# Fitting a nanobody to a DUF3558 protein

An arginine sits on a strand of this target, a positive charge in a site with many acidic and hydrophobic residues. The target is a DUF3558 domain-containing protein from Actinophytocola, and the binder is a 114-residue nanobody. Every structure and outcome here is a computed view of the interface, not a lab measurement.

Target sequence: MLSGCSDEGANPTPASEPAEQTSLVIPEVGRPLEVGADACALLDERQRRELGLPGVVRGDGDGTCDLHRDAQRPDESDYLRIVVFAEGGLADQYAQCGTLDCSRWTTDSIDGYPVIRAADELTAKYRGCKIFLGVSDTSVVTFVDVAVGSGAGGEDCARAERAAGMVLVTLG

Starting binder: QVQLVESGGGLVQAEGSLRLSCLVSGDTFSFFQMGWYRQAPGKQREFVARIGYLGGTSYADSVRGRFTISKDNSKKTLYLQMGSLQPEDTAVYYCRLLSYFDYWGQGTQVTVSS

This is the structural model for those sequences.
């Protein structure tokens, strides 16, 4: 891809790079979790309030759930978009990154479950965060966090990662 | 700005095939998911197929096995291969890019004659 995953100056290609080449090594899911298709069911009202995103806007049959700071002004409100993909595990889906620019992606673990932080040009443009949480060999939960104004969503992915931890509690 | 332009629609006989394309223009092809939706006259728009950023696919039951969604990141293009077309597939087909915001194309007409 040209990428909607951008090469634009994130890591300068003009300088000689270190000799190391990296691909992400995605850990396997040790204890798989079952997840349904309704992303809005993954966080209850208390959890949404703890995230500062009490408003719910359900997608039109597309499997998305948008959690908003102010659902009365959704166009002007921080939001966290959650989507369940039940078409493969994180490692399987990562393998599709062959034509995308994934050079800024990193991996981590939340409560023993693998996570990809998928930084790209949109995360920079919107002061946001995109993470993929591997919950089983067949399912990934995706979080897109968009901060508006002084919102904290784009700061080191903290809100998205906190939400991922809450989802693991729901599923656990 | 991001723009989506569909092409490949037209008139086709039942049991025929068409391939729809959706070119994404603008500063980015980065997306959360892309998809195809359709709207027949007098009906609500309905989901057809989607493909996630990591390549996972999903289909409406009415098209599963007959339609295939795919993408080519280097060409910034989303595809819908439609086979075994039936008159009830007649609709305007819309490309959608779901990213931090939702983007929609203008649609391309598909008409399947019996």

That arginine is target R81. Positions are numbered sequentially along each chain, with no antibody scheme. Each step mutates the reference, meaning the best design so far, and is compared with it.

## D to A at position 27, S to K at position 99

Binder D27, in CDR1, has no stable partner, while S99, in CDR3, makes a backbone hydrogen bond to target R81. Relative to the reference, predicted affinity is sharply lowered.

The variant cannot be placed reliably and is dropped. A lysine near R81 could be repelled, but the two mutations cannot be judged separately.

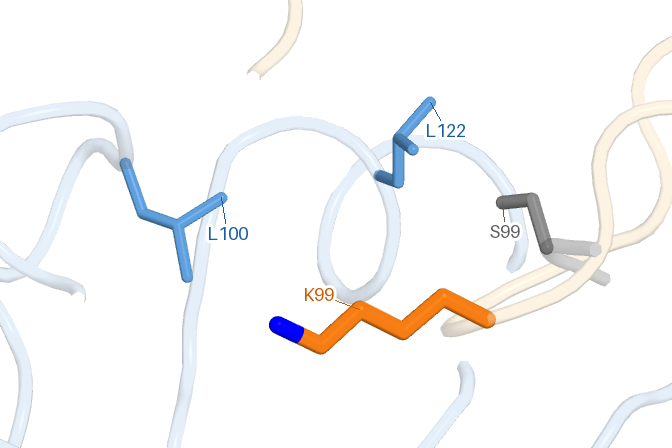
S to K at position 99, with the old side chain gray, the new one orange, and target L100 and L122 blue. Dashes in these pictures mark polar contacts in a single prediction; some don't hold up in repeat predictions, and the text doesn't count them.

## S to K at position 58

Binder S58, in CDR2, only grazes target E87. Against the reference, lysine likely ties on binding.

K58 brushes target G61, and binder F47 now rests against that glycine. Position 58 seems too peripheral for the charge to help, and serine stays.

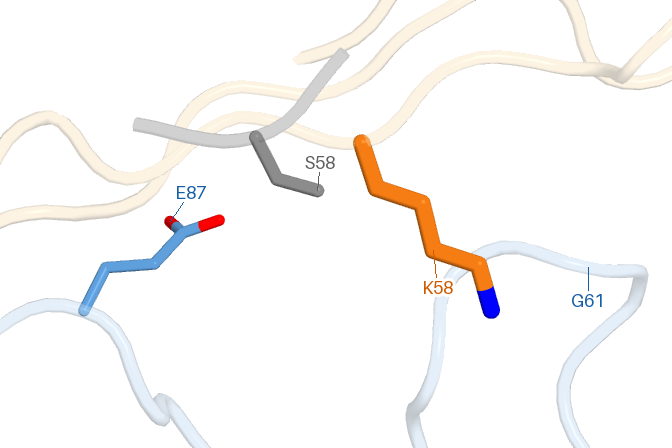
S to K at position 58, with target G61 and E87.

## S to N at position 30

Binder S30, in CDR1, lies against target L122. With asparagine in place, the target is predicted to be engaged about as well as by the reference.

N30 just skims target L100, suggesting that the L122 contact is worth little here. The reference is unchanged.

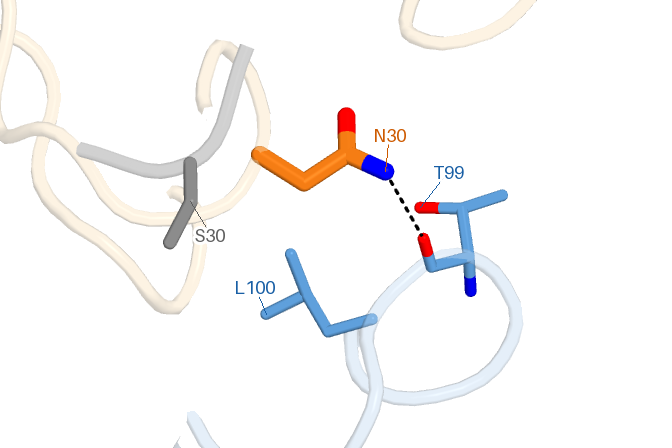
S to N at position 30, with the old binder laid onto the new pose beside target T99 and L100.

## D to K at position 27, S to T at position 30

In CDR1, D27 makes no lasting contact and S30 meets target L122. In this variant, the binder's modelled hold on the target is weaker.

No dependable pose emerges to show whether the charge reversal or the branched threonine is responsible. Neither is kept.

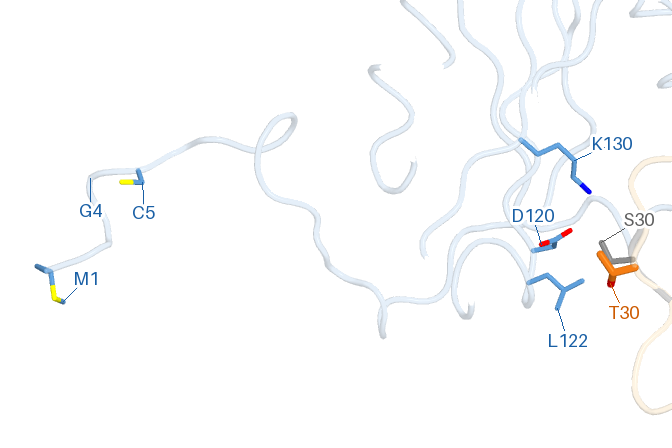
S to T at position 30, with target M1, G4, C5, D120, L122 and K130.

## G to S at position 55

Consider serine in place of CDR2's G55, which lightly touches target Q96. Relative to the reference, predicted affinity is lowered.

The pose becomes uncertain, so contacts offer no explanation. The loop may need a backbone shape that glycine adopts more easily, and G55 stays.

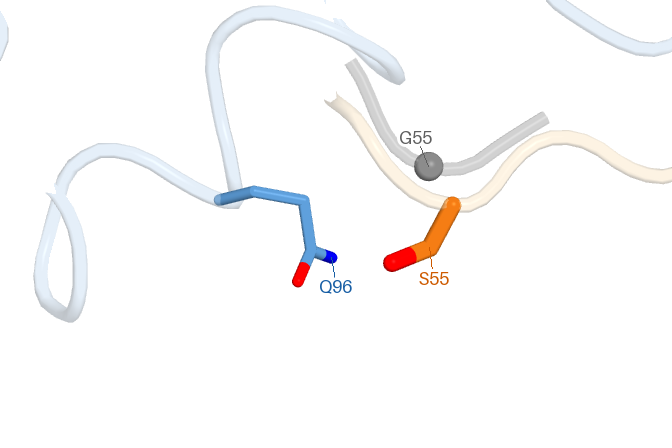
G to S at position 55, with target Q96.

## R to S at position 50, R to Y at position 96

Both binder arginines reach target D62: R50, in CDR2, hydrogen-bonds to its backbone, and R96, in CDR3, forms a salt bridge. Against the reference, the pair of mutations likely loses on binding.

The variant has no clear placement and is discarded. Removing two positive charges beside an acidic loop is a plausible cause, though each one's share is unknown.

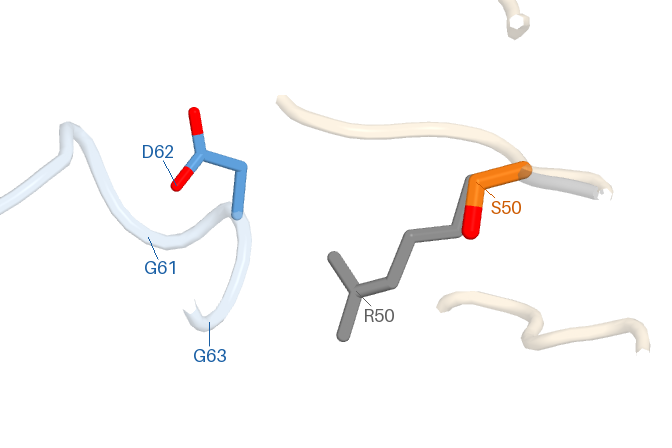
R to S at position 50, with the variant laid onto the earlier pose beside target G61, D62 and G63.

## S to E at position 30

Binder S30, next to target L122, becomes glutamate. With it in place, the target is expected to be engaged about as well as before.

E30 sits near the like charge of target D120, while binder F47 gains contact with target G61. Any repulsion appears small or offset. Serine remains.

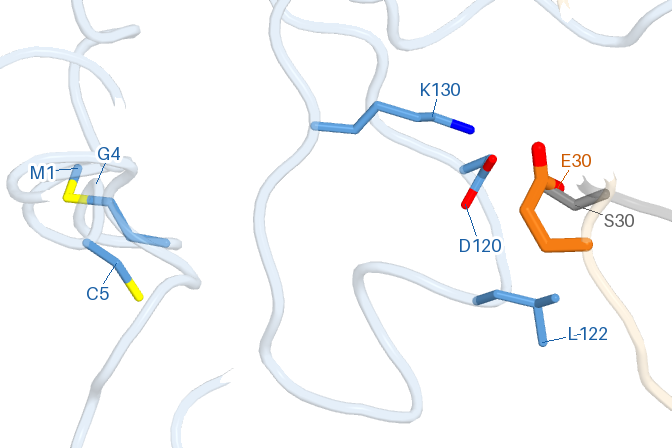
S to E at position 30, with target M1, G4, C5, D120, L122 and K130.

## S to R at position 30

The same serine beside target L122 now becomes arginine. In this variant, the binder's predicted hold is weaker.

Without a trustworthy pose the cause is unclear, and the mutation is dropped. Simple charge matching to target D120 would favor arginine over glutamate, so it is a poor guide here.

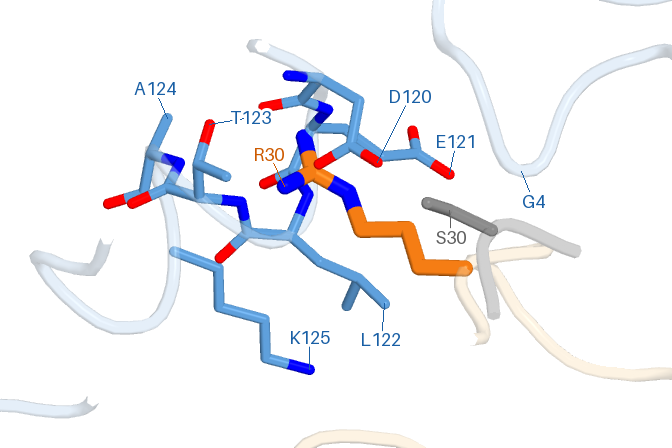
S to R at position 30, with the variant laid onto the earlier pose beside target G4 and D120 through K125.

## L to F at positions 54 and 98

Binder L54, in CDR2, nestles against target Q93, W105 and F132, while L98, in CDR3, scarcely reaches target T64 and R81. Relative to the reference, predicted affinity is raised.

F54 keeps those neighbors and adds target Q96 and L100, and F98 leans on R81. Binder Y100 gains target G128, while binder S99 loses its bond to R81. The rings probably fill space the leucines leave open, although this step cannot divide the credit. Both enter the new reference.

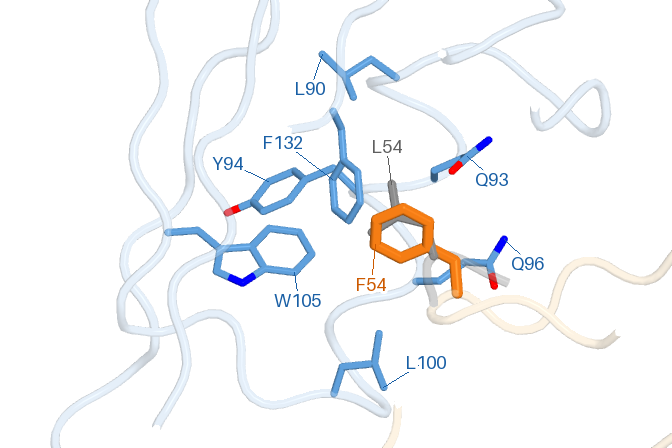
L to F at position 54, with target L90, Q93, Y94, Q96, L100, W105 and F132.

## Q to L at position 33

Binder Q33, in CDR1, rests on target F85. Against the reference, leucine likely wins on binding.

L33 touches both V83 and F85 on the target, and binder Y53 trades target L100 and W105 for K130. A nonpolar side chain probably suits this hydrophobic stretch of strand better than an amide does. L33 is carried forward.

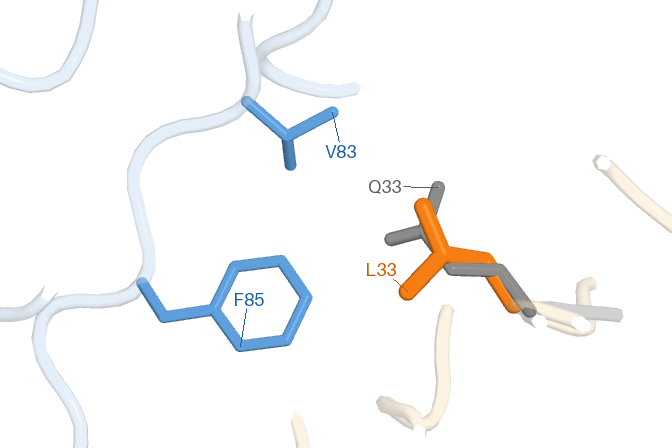
Q to L at position 33, with target V83 and F85.

## S to F at position 30, Y to M at position 100

Binder S30 now only brushes target L100. Binder Y100, in CDR3, makes a backbone hydrogen bond to target Y79 and sits among target L122, T123, Y126, G128, V144 and V146. With both mutations in place, the target is predicted to be engaged far worse.

M100 keeps the backbone bond but packs against just L122 and V146. F30 grazes L122, and binder F31 loses target L100. Losing the broad tyrosine ring is the likelier cause, though it is not isolated. Neither mutation is kept.

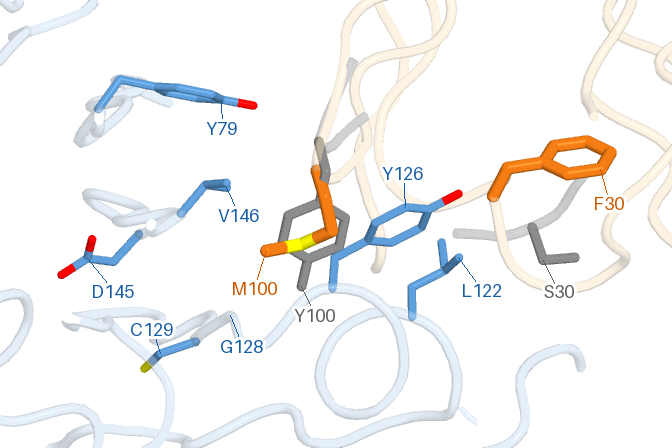
Y to M at position 100 and S to F at position 30, with target Y79, L122, Y126, G128, C129, D145 and V146.

## R to K at position 50

Binder R50 currently hydrogen-bonds to the backbones of target D62 and V84 and lies against F85. In the lysine variant, the computed hold is essentially unchanged.

K50 preserves these contacts and also presses against D62, while binder F31 gains target D101. Either long, positive side chain seems able to serve, and arginine stays.

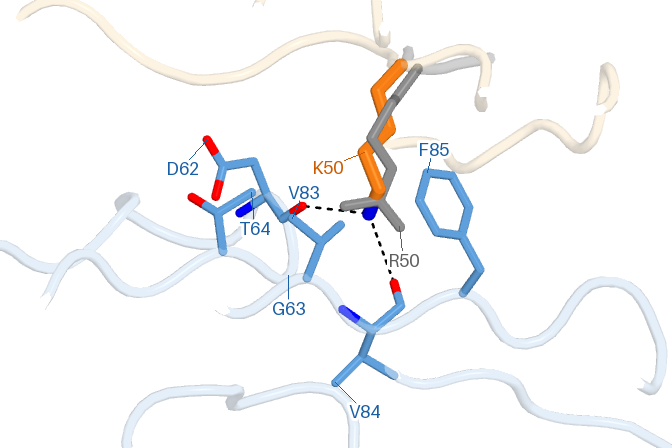
R to K at position 50, with target D62, G63, T64, V83, V84 and F85.

## F to L at position 54

Consider restoring leucine where binder F54 contacts target Q93, Y94, L100, W105 and F132. Relative to the reference, predicted affinity is lowered.

L54 no longer reaches Y94 or L100. Hydrogen bonds appear from binder T57 to target E87 and binder S99 to target Y79, but binder F31, R50 and F101 each lose packing. Because F98 is still present, this isolates a benefit of F54, probably a fuller fit in an aromatic pocket. The reference keeps phenylalanine.

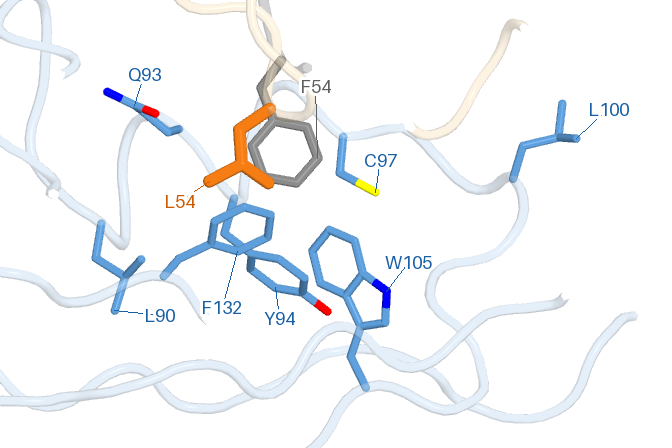
F to L at position 54, with target L90, Q93, Y94, C97, L100, W105 and F132.

## D to W at position 102

Binder D102, in CDR3, forms a salt bridge with target R81. Against the reference, tryptophan likely loses on binding by a wide margin.

No convincing pose is found. The lost charge, the added bulk or both could be responsible, and aspartate stays.

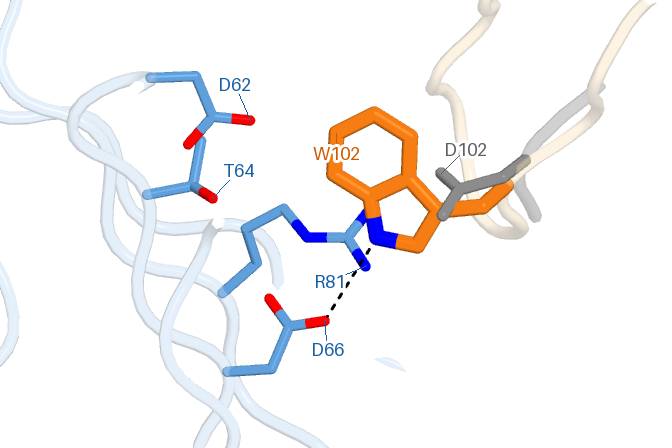
D to W at position 102, with target D62, T64, D66 and R81.

## L to F at position 33

Binder L33 covers target V83 and F85. With phenylalanine in place, modelled engagement is worse than with the reference.

F33 keeps both and adds target T64. Binder F32 gains target V144 and binder Y53 swaps target K130 for L100, while binder F31 and F47 lose contacts. The ring may be large enough to displace its neighbors, so touching more need not mean fitting better. Leucine remains.

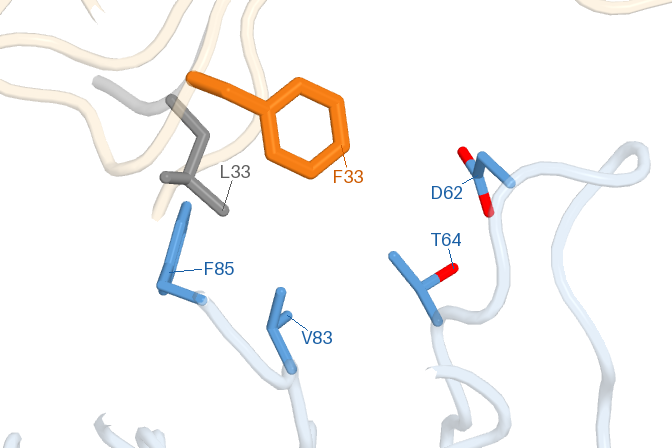
L to F at position 33, with target T64, V83 and F85.

## G to N at position 52

Binder G52, in CDR2, makes only glancing contact with target F85. In the asparagine variant, the binder's predicted hold is stronger.

N52 settles against F85, which binder R50 leaves, and hydrogen-bonds to target E87 and Q93. Its short amide appears to fill a gap while finding polar partners at the edge. This variant becomes the reference.

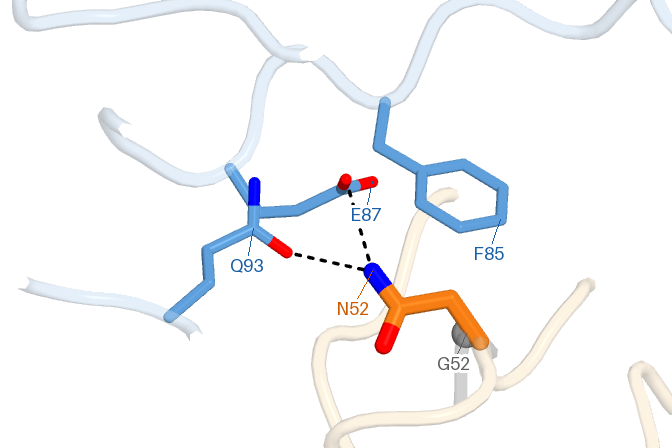
G to N at position 52, with target F85, E87 and Q93.

## D to G at position 102

Consider glycine in place of binder D102, which pairs with target R81 but also lies near the negative target D66. Relative to the reference, predicted affinity is greatly lowered.

G102 has no consistent contact, and the binder's framework residues Y37 and R45 both lose target D60. Since tiny and bulky replacements both fare badly, the salt bridge probably matters, outweighing any repulsion from D66. Aspartate is retained.

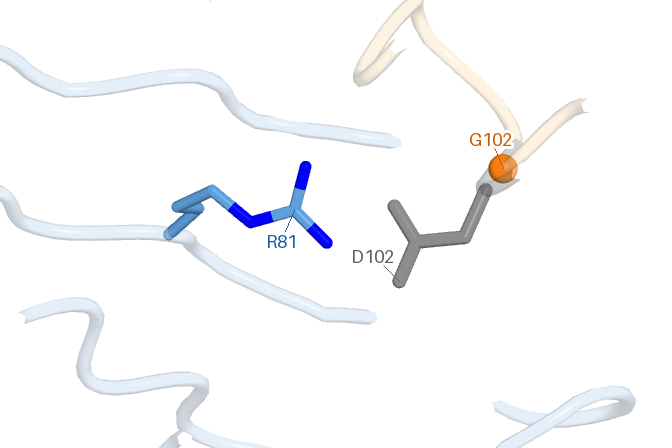
D to G at position 102, with target R81.

## F to W at position 31, R to K at position 50

Binder F31, in CDR1, sits against target D101 and D120, and binder R50 bonds to the backbone of target D62. Against the reference, this pair likely ties on binding.

W31 spreads across target L100, W105, D120 and L122 and hydrogen-bonds to E121, while K50 adds target V84 and F85. Binder L33 and F54 gain packing, binder N52 trades target E87 for Y94, and binder Y100 loses target G128. Gains and losses may cancel, though the contacts alone do not explain the tie. The reference stands.

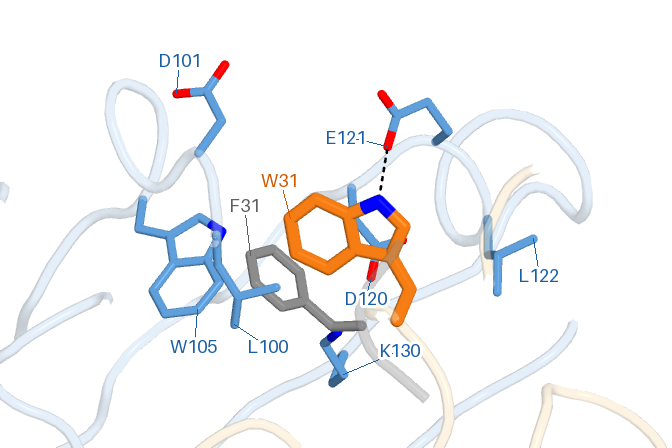
F to W at position 31, with target L100, D101, W105, D120, E121, L122 and K130.

## The resulting design

The best design carries Q to L at position 33, G to N at position 52, and L to F at positions 54 and 98. It is predicted to bind far better than the start, with a confidently modelled interface.

Final binder: QVQLVESGGGLVQAEGSLRLSCLVSGDTFSFFLMGWYRQAPGKQREFVARINYFGGTSYADSVRGRFTISKDNSKKTLYLQMGSLQPEDTAVYYCRLFSYFDYWGQGTQVTVSS

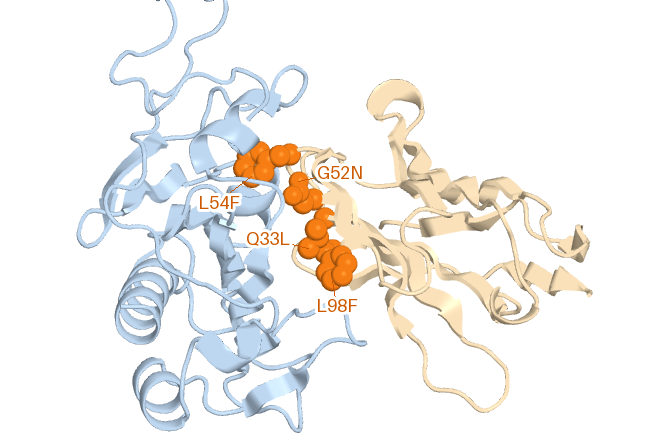
The whole final complex, with the target pale blue, the binder pale orange, and side chains that differ from the start as orange spheres.

## What this target wants from a binder

In CDR3, the predictions favor aspartate at position 102 to pair with target R81. They also appear to favor tyrosine at 100, against the target's L122 and Y126 helix and its V144 and V146 strand, although that evidence comes from a double mutation. Binder F98 rests on R81, but its own contribution is untested.

In CDR1 and CDR2, they favor side chains sized to each patch of the target: phenylalanine at 54 among Y94, W105 and F132, leucine at 33 beside F85, and asparagine at 52 reaching E87 and Q93. The target's acidic D60 to D62 loop is met by positive binder residues at 45, 50 and 96, with lysine as good as arginine at 50.

The predictions argue against removing the charge at binder position 102, replacing the arginines at 50 and 96 together, shrinking 54 to leucine, enlarging 33 to phenylalanine, or putting serine at 55 or arginine at 30. The other mutations tried at 27, 30 and 58 bring no predicted gain.